# Mutating a minibinder against an ApeA N-terminal domain-containing protein

The starting design is a 63-residue minibinder whose three helices lie against a mostly helical site on its target, an ApeA N-terminal domain-containing protein from a Pseudomonas strain. All structures and outcomes here are computed predictions, untested by experiment.

Target: MIDDFKRYLEHMPIKSDVSLSVLKGHLLIEELIWSLIRSKVVSSSELEKTRFSFEQLTYLARALSGDSGDSWVWDSVKKLNRIRNLLAHRLEPKNLNVKLSELYISIQKGLSEEKEISSIALVGELHWYLGALYLSLSARLHVKPKTLLGMSPEELAKIVLNE

Starting binder: MSEIYVIIFPRAFPPGDNPLKNLEKMLANLVKYLEEHGFEEDAKEAKELYEFVKKLREEEEKQ

On binder helix 1, F9 nestles among target F5, Y8, W128 and L135. Helix 2 reaches from target L9 to target V160, and helix 3 follows target I2, K6 and L9. Below, residues belong to the binder unless marked as the target's. Each variant is built from and compared with the reference, the best design so far.

## L23S and E45W

Q: What happens with serine at 23 and tryptophan at 45?

A: Predicted binding is weaker. L23 in helix 2 touched target F5 and L9, and E45 in helix 3 touched target I2. The variant cannot be placed reliably, so its contacts are unknown.

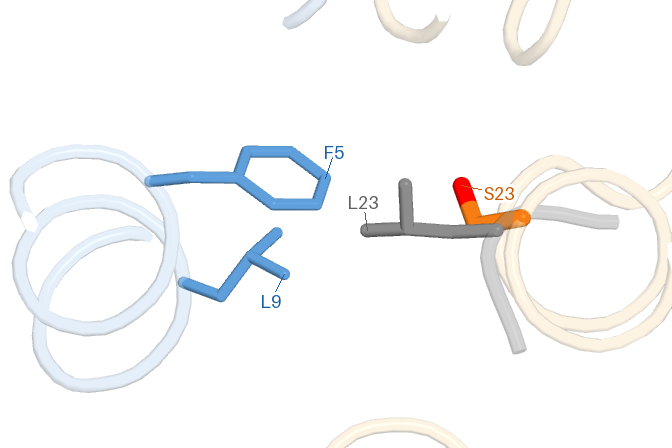
L23S beside target F5 and L9, with the old side chain gray, the new one orange and target residues blue. Each close-up shows one of several predicted models, with close polar atoms joined by dashes; the text follows the consensus of the predictions, so the two can differ.

## Y5R and F52L

Q: Can arginine and leucine replace two aromatic residues?

A: The variant is predicted to bind worse. The pose shifts, and position 5 in helix 1 leaves target M1, I2 and F5 for salt bridges to target E114 and E116. Position 52 keeps target K6 and adds target L9. The charge pairs may not repay the lost hydrophobic packing.

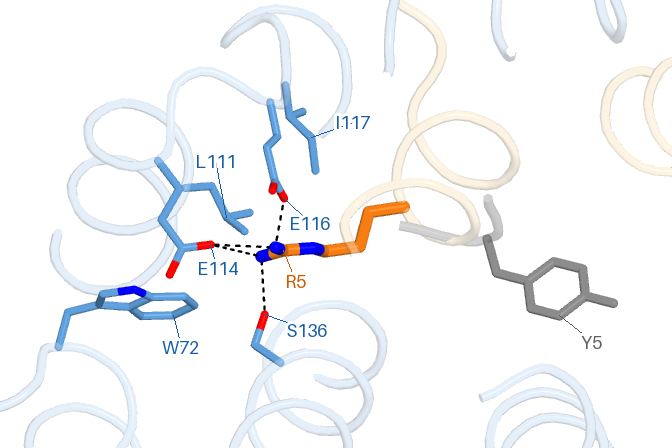
Y5R with target E114, E116 and S136, the old binder overlaid on the new pose.

## V6K and N29I

Q: What about lysine at 6 with isoleucine at 29?

A: Predicted binding is much weaker. V6 lay against target K115 and L135, while N29 hydrogen-bonded to the backbone of target V160, which an isoleucine side chain cannot do. No dependable pose emerges to show what went missing.

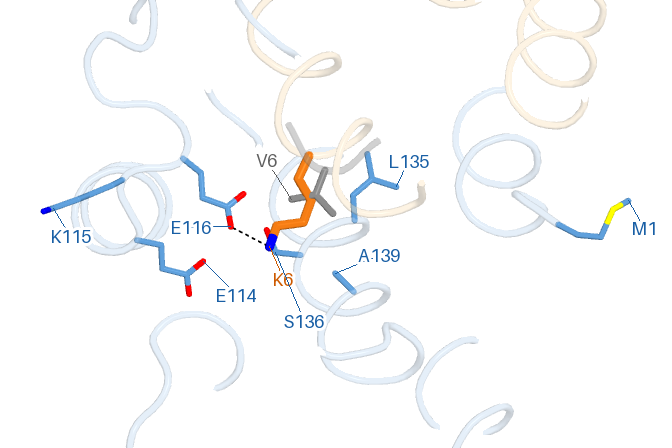
V6K near target K115 and L135.

## I7L and E48L

Q: How do leucines at 7 and 48 fare?

A: The modelled interface deteriorates. Position 7 keeps target P153 and L156 and adds target I117. Position 48 loses its contact with target I2 and its salt bridge to target K6, a possible cause.

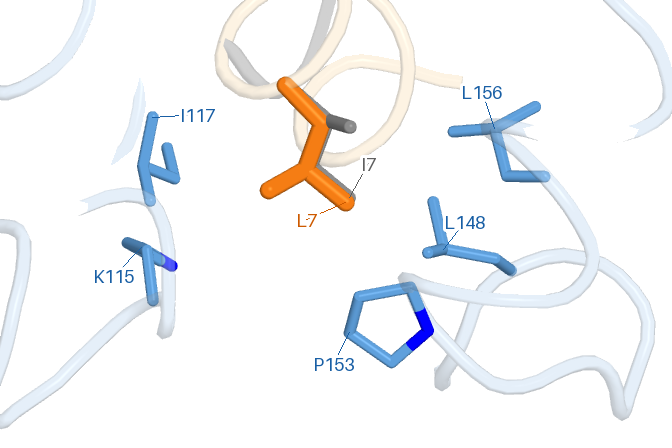
I7L among target I117, P153 and L156.

## F9W and E59K

Q: What follows from a larger ring at 9 and a charge reversal at 59?

A: Predicted binding is much stronger, and both mutations enter the reference. W9 keeps the phenylalanine's neighbors, reaches target L9 and hydrogen-bonds to the backbone of target W128. Indole offers more surface and an NH donor. Position 59 has no lasting contact before or after, so W9 is the likelier contributor, though it is not tested alone.

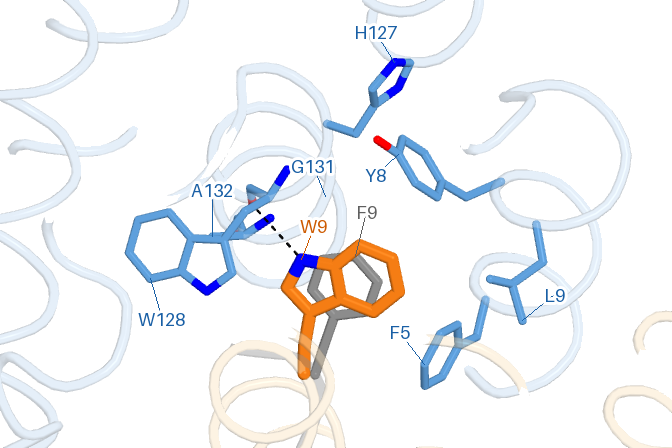
F9W among target F5, Y8, L9 and W128.

## I7E

Q: Does glutamate suit position 7 in helix 1?

A: This variant is predicted to bind worse. E7 stays against target P153 and L156 but loses the isoleucine's contact with target L148, perhaps because it offers less nonpolar surface.

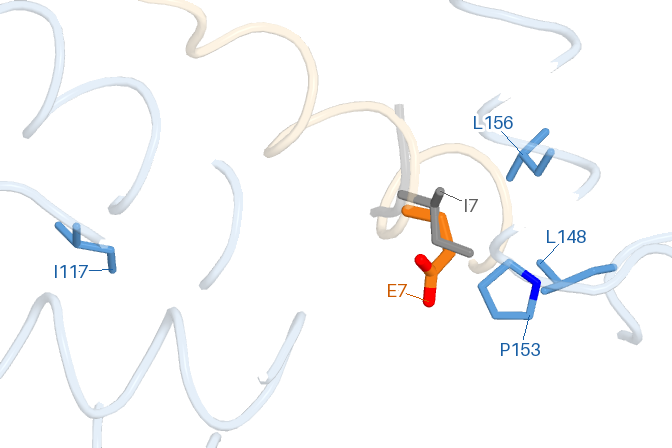
I7E near target L148, P153 and L156.

## P10K

Q: What if lysine replaces the proline late in helix 1?

A: The modelled interface improves, and K10 is carried forward. Proline rested on target I117 and W128. Lysine forms a salt bridge with target E113 and a hydrogen bond to the backbone of target L111, so its reach and charge probably explain the gain.

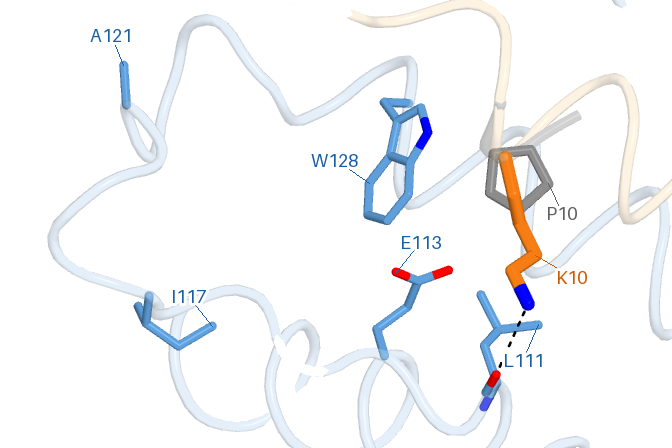
P10K with target L111, E113 and W128.

## P19Y and L23P

Q: How does helix 2 take tyrosine at 19 and proline at 23?

A: Predicted binding is far weaker. Y19 leans on target I14, which proline only grazed, but position 23 loses target F5 and L9 and the binder shifts. The new proline may also distort the helix.

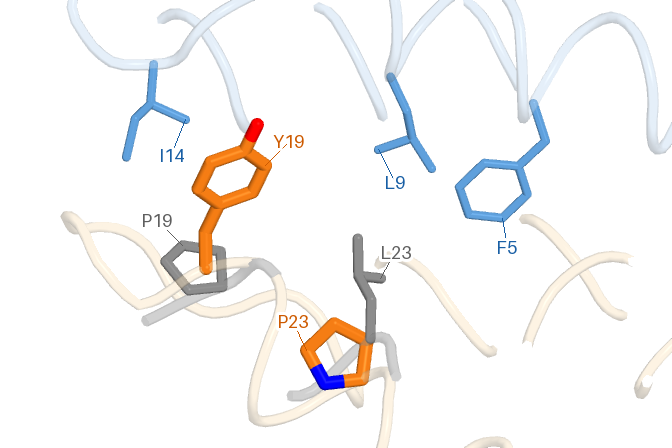
P19Y and L23P with target F5, L9 and I14.

## Y5A

Q: What does trimming Y5 to alanine do?

A: The modelled interface deteriorates sharply. Alanine still meets target M1 and F5 but no longer reaches target I2, suggesting that this patch needs the ring's broad surface.

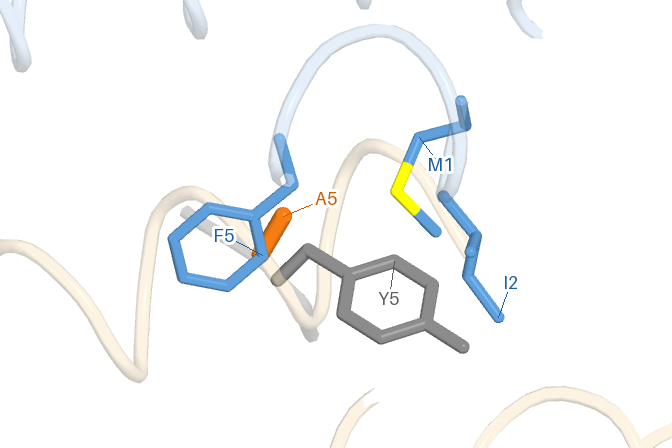
Y5A beside target M1, I2 and F5.

## M1F and I8M

Q: How do two hydrophobic swaps, at 1 and 8, compare?

A: Predicted binding is weaker. The binder's first residue keeps target L148 and gains target P145, but loses its packing and backbone hydrogen bond with target T147. Position 8 touches target V160 either way. Either mutation could be responsible.

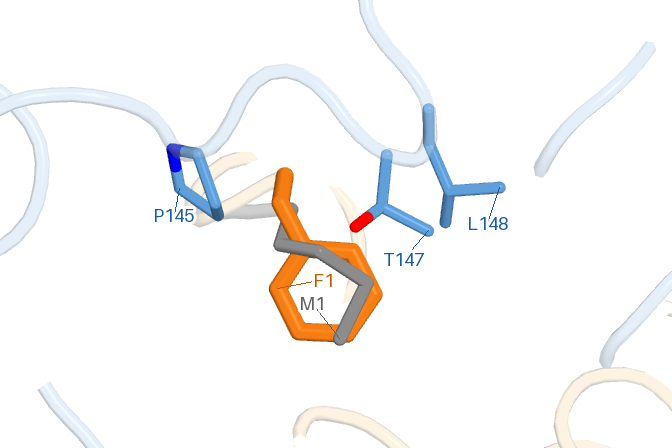
M1F near target P145, T147 and L148.

## F13Y and E48R

Q: What comes of a hydroxyl at 13 and a positive charge at 48?

A: Predicted binding is about unchanged, and the reference stays. Loop residue 13 keeps target W128 and trades packing against target H127 for a hydrogen bond. E48 paired with target K6 while close to the like-charged target D3. R48 does the reverse, so the effects may cancel.

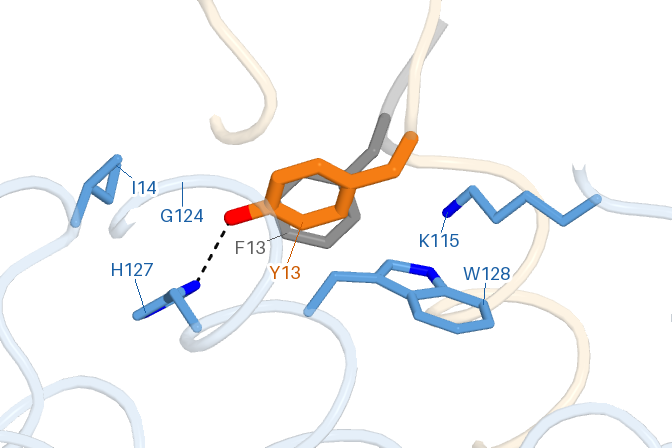
F13Y beside target H127 and W128.

## I4Y

Q: How does tyrosine do at position 4 in helix 1?

A: The variant is predicted to bind much worse. Isoleucine fitted against target L156, I159 and V160. Tyrosine gives up the last two, touching target M151 and hydrogen-bonding to the backbone of target L148 instead. The compact, branched shape seems to matter more than that bond.

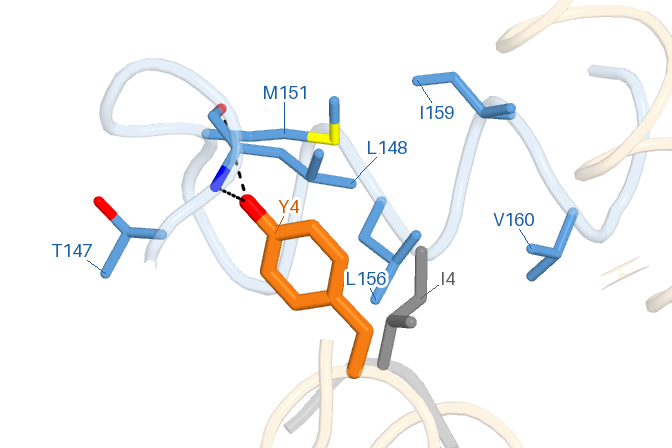
I4Y among target L148, L156, I159 and V160.

## L23R and L49V

Q: What if two leucines become arginine and valine?

A: The modelled interface deteriorates greatly. Position 23 lets go of target F5 and L9, position 49 keeps target I2 and F5 but loses target K6, and the pose moves. All replacements of L23 so far fit a need for nonpolar packing, though each comes with another mutation.

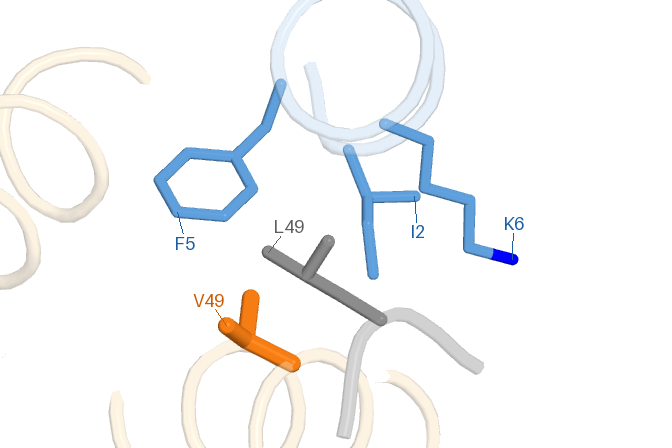
L49V beside target I2, F5 and K6.

## F52Q

Q: Can glutamine stand in for F52 in helix 3?

A: Predicted binding is much weaker. The ring covered target K6 and L9. Glutamine hydrogen-bonds to the backbone of target K6 but loses target L9, apparently a poor exchange for hydrophobic cover.

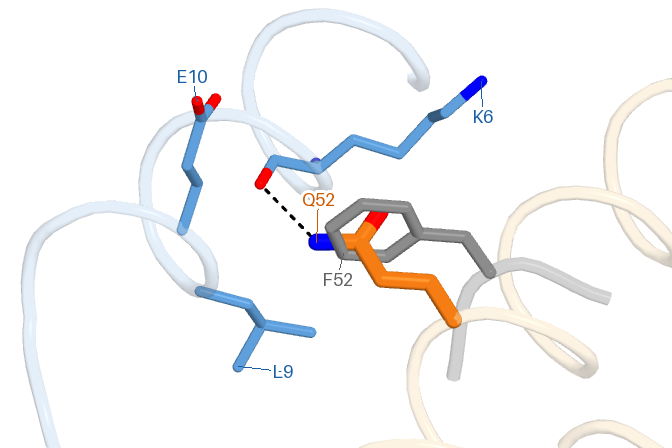
F52Q with target K6, L9 and E10.

## V53R

Q: What does arginine do next door, at 53?

A: The variant is predicted to bind far worse. Both side chains only graze target L9, so their contacts do not explain the result. Arginine might disturb the binder's own packing.

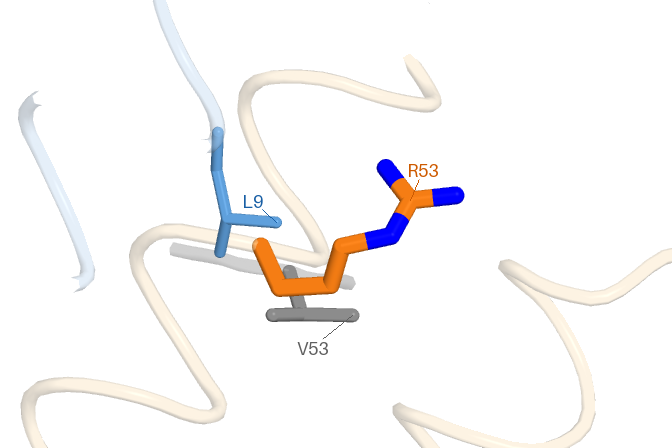
V53R near target L9.

## E60H

Q: What about histidine near the end of helix 3?

A: Predicted binding holds about level, and the mutation is not kept. E60 only brushed target I14, and H60 has no consistent partner.

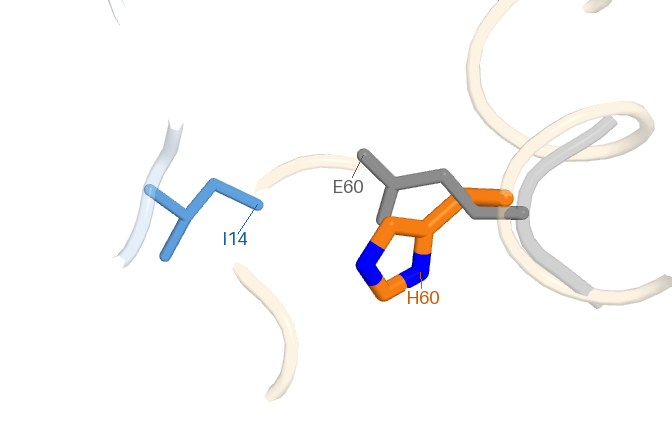
E60H near target I14.

## E3I

Q: What does a nonpolar residue at 3 bring to helix 1?

A: The modelled interface is about as good, and the reference stands. Either side chain just skims target L156, probably leaving little extra surface to bury.

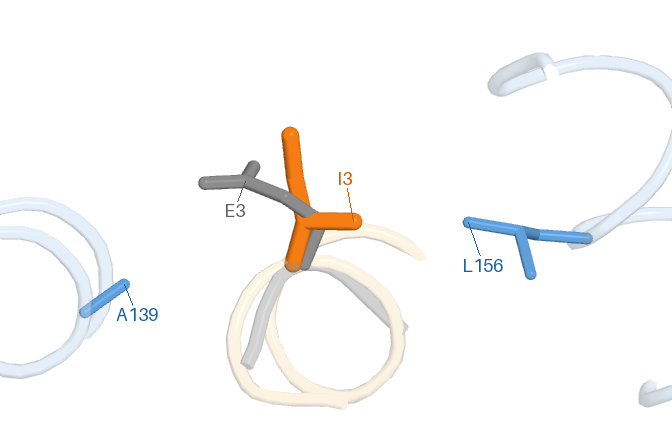
E3I with target A139 and L156.

## I7E and P19Q

Q: What happens when glutamate at 7 comes with glutamine at 19?

A: Predicted binding is stronger, and both join the reference. Q19 hydrogen-bonds to target H127, whereas proline only brushed target I14, and P15 gains target W128. Position 7 loses target A157 and loosens from target P153 and L156. Since I7E alone was unfavorable, P19Q plausibly supplies the gain, but the reference has changed since that comparison.

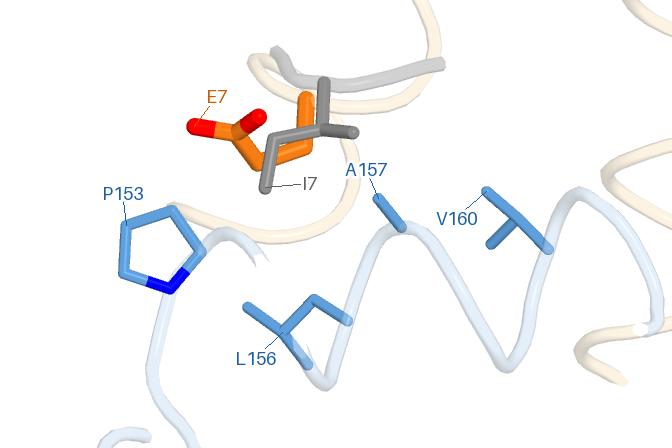
I7E near target P153, L156 and A157.

## Y33D

Q: How does aspartate fare in place of Y33 in helix 2?

A: The variant is predicted to bind worse. Tyrosine lay against target M151 and I159, while aspartate touches target V160 and approaches target E163. Lost packing and charge repulsion may both contribute.

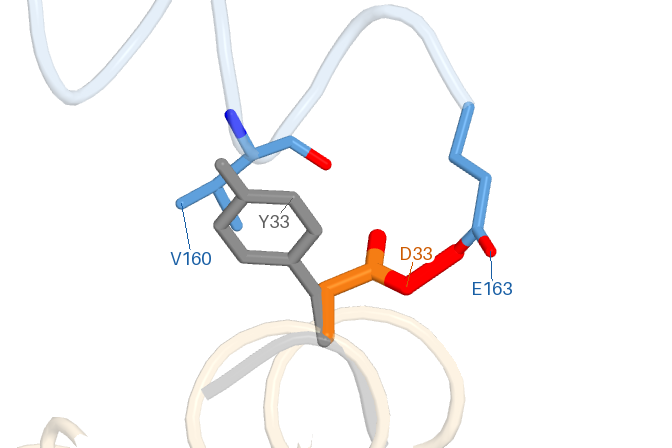
Y33D with target V160 and E163, the old binder overlaid on the new pose.

## The final design and what the target wants

The best design carries I7E, F9W, P10K, P19Q and E59K. Its interface is modelled with confidence, and it is predicted to bind much better than the start.

Final binder: MSEIYVEIWKRAFPPGDNQLKNLEKMLANLVKYLEEHGFEEDAKEAKELYEFVKKLREKEEKQ

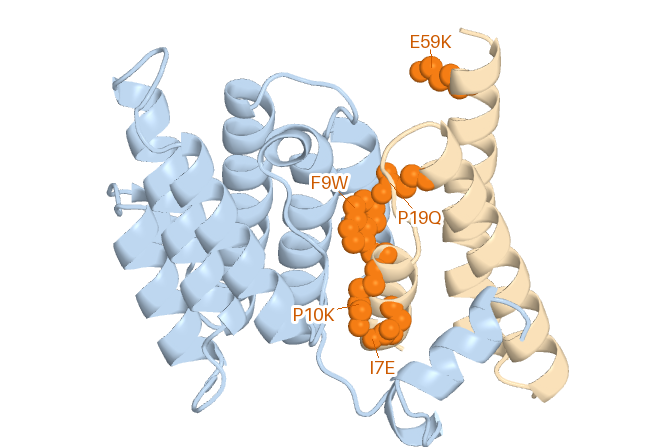
The final complex, with the target pale blue, the binder pale orange and the mutated side chains as orange spheres.

The predictions favor a hydrophobic center, with tryptophan at 9 among target F5, Y8 and W128, aromatic rings at 5 and 52, and probably leucine at 23. Toward target I159, they favor isoleucine at 4 and tyrosine at 33. Around this center they favor polar residues with specific partners: lysine at 10 for target E113 and, less certainly, glutamine at 19 for target H127.

Positions 3 and 60 appear tolerant. The predictions disfavor shrinking or charging the central hydrophobic side chains, putting arginine at 53, and giving up close packing at 4 or 52 for a hydrogen bond.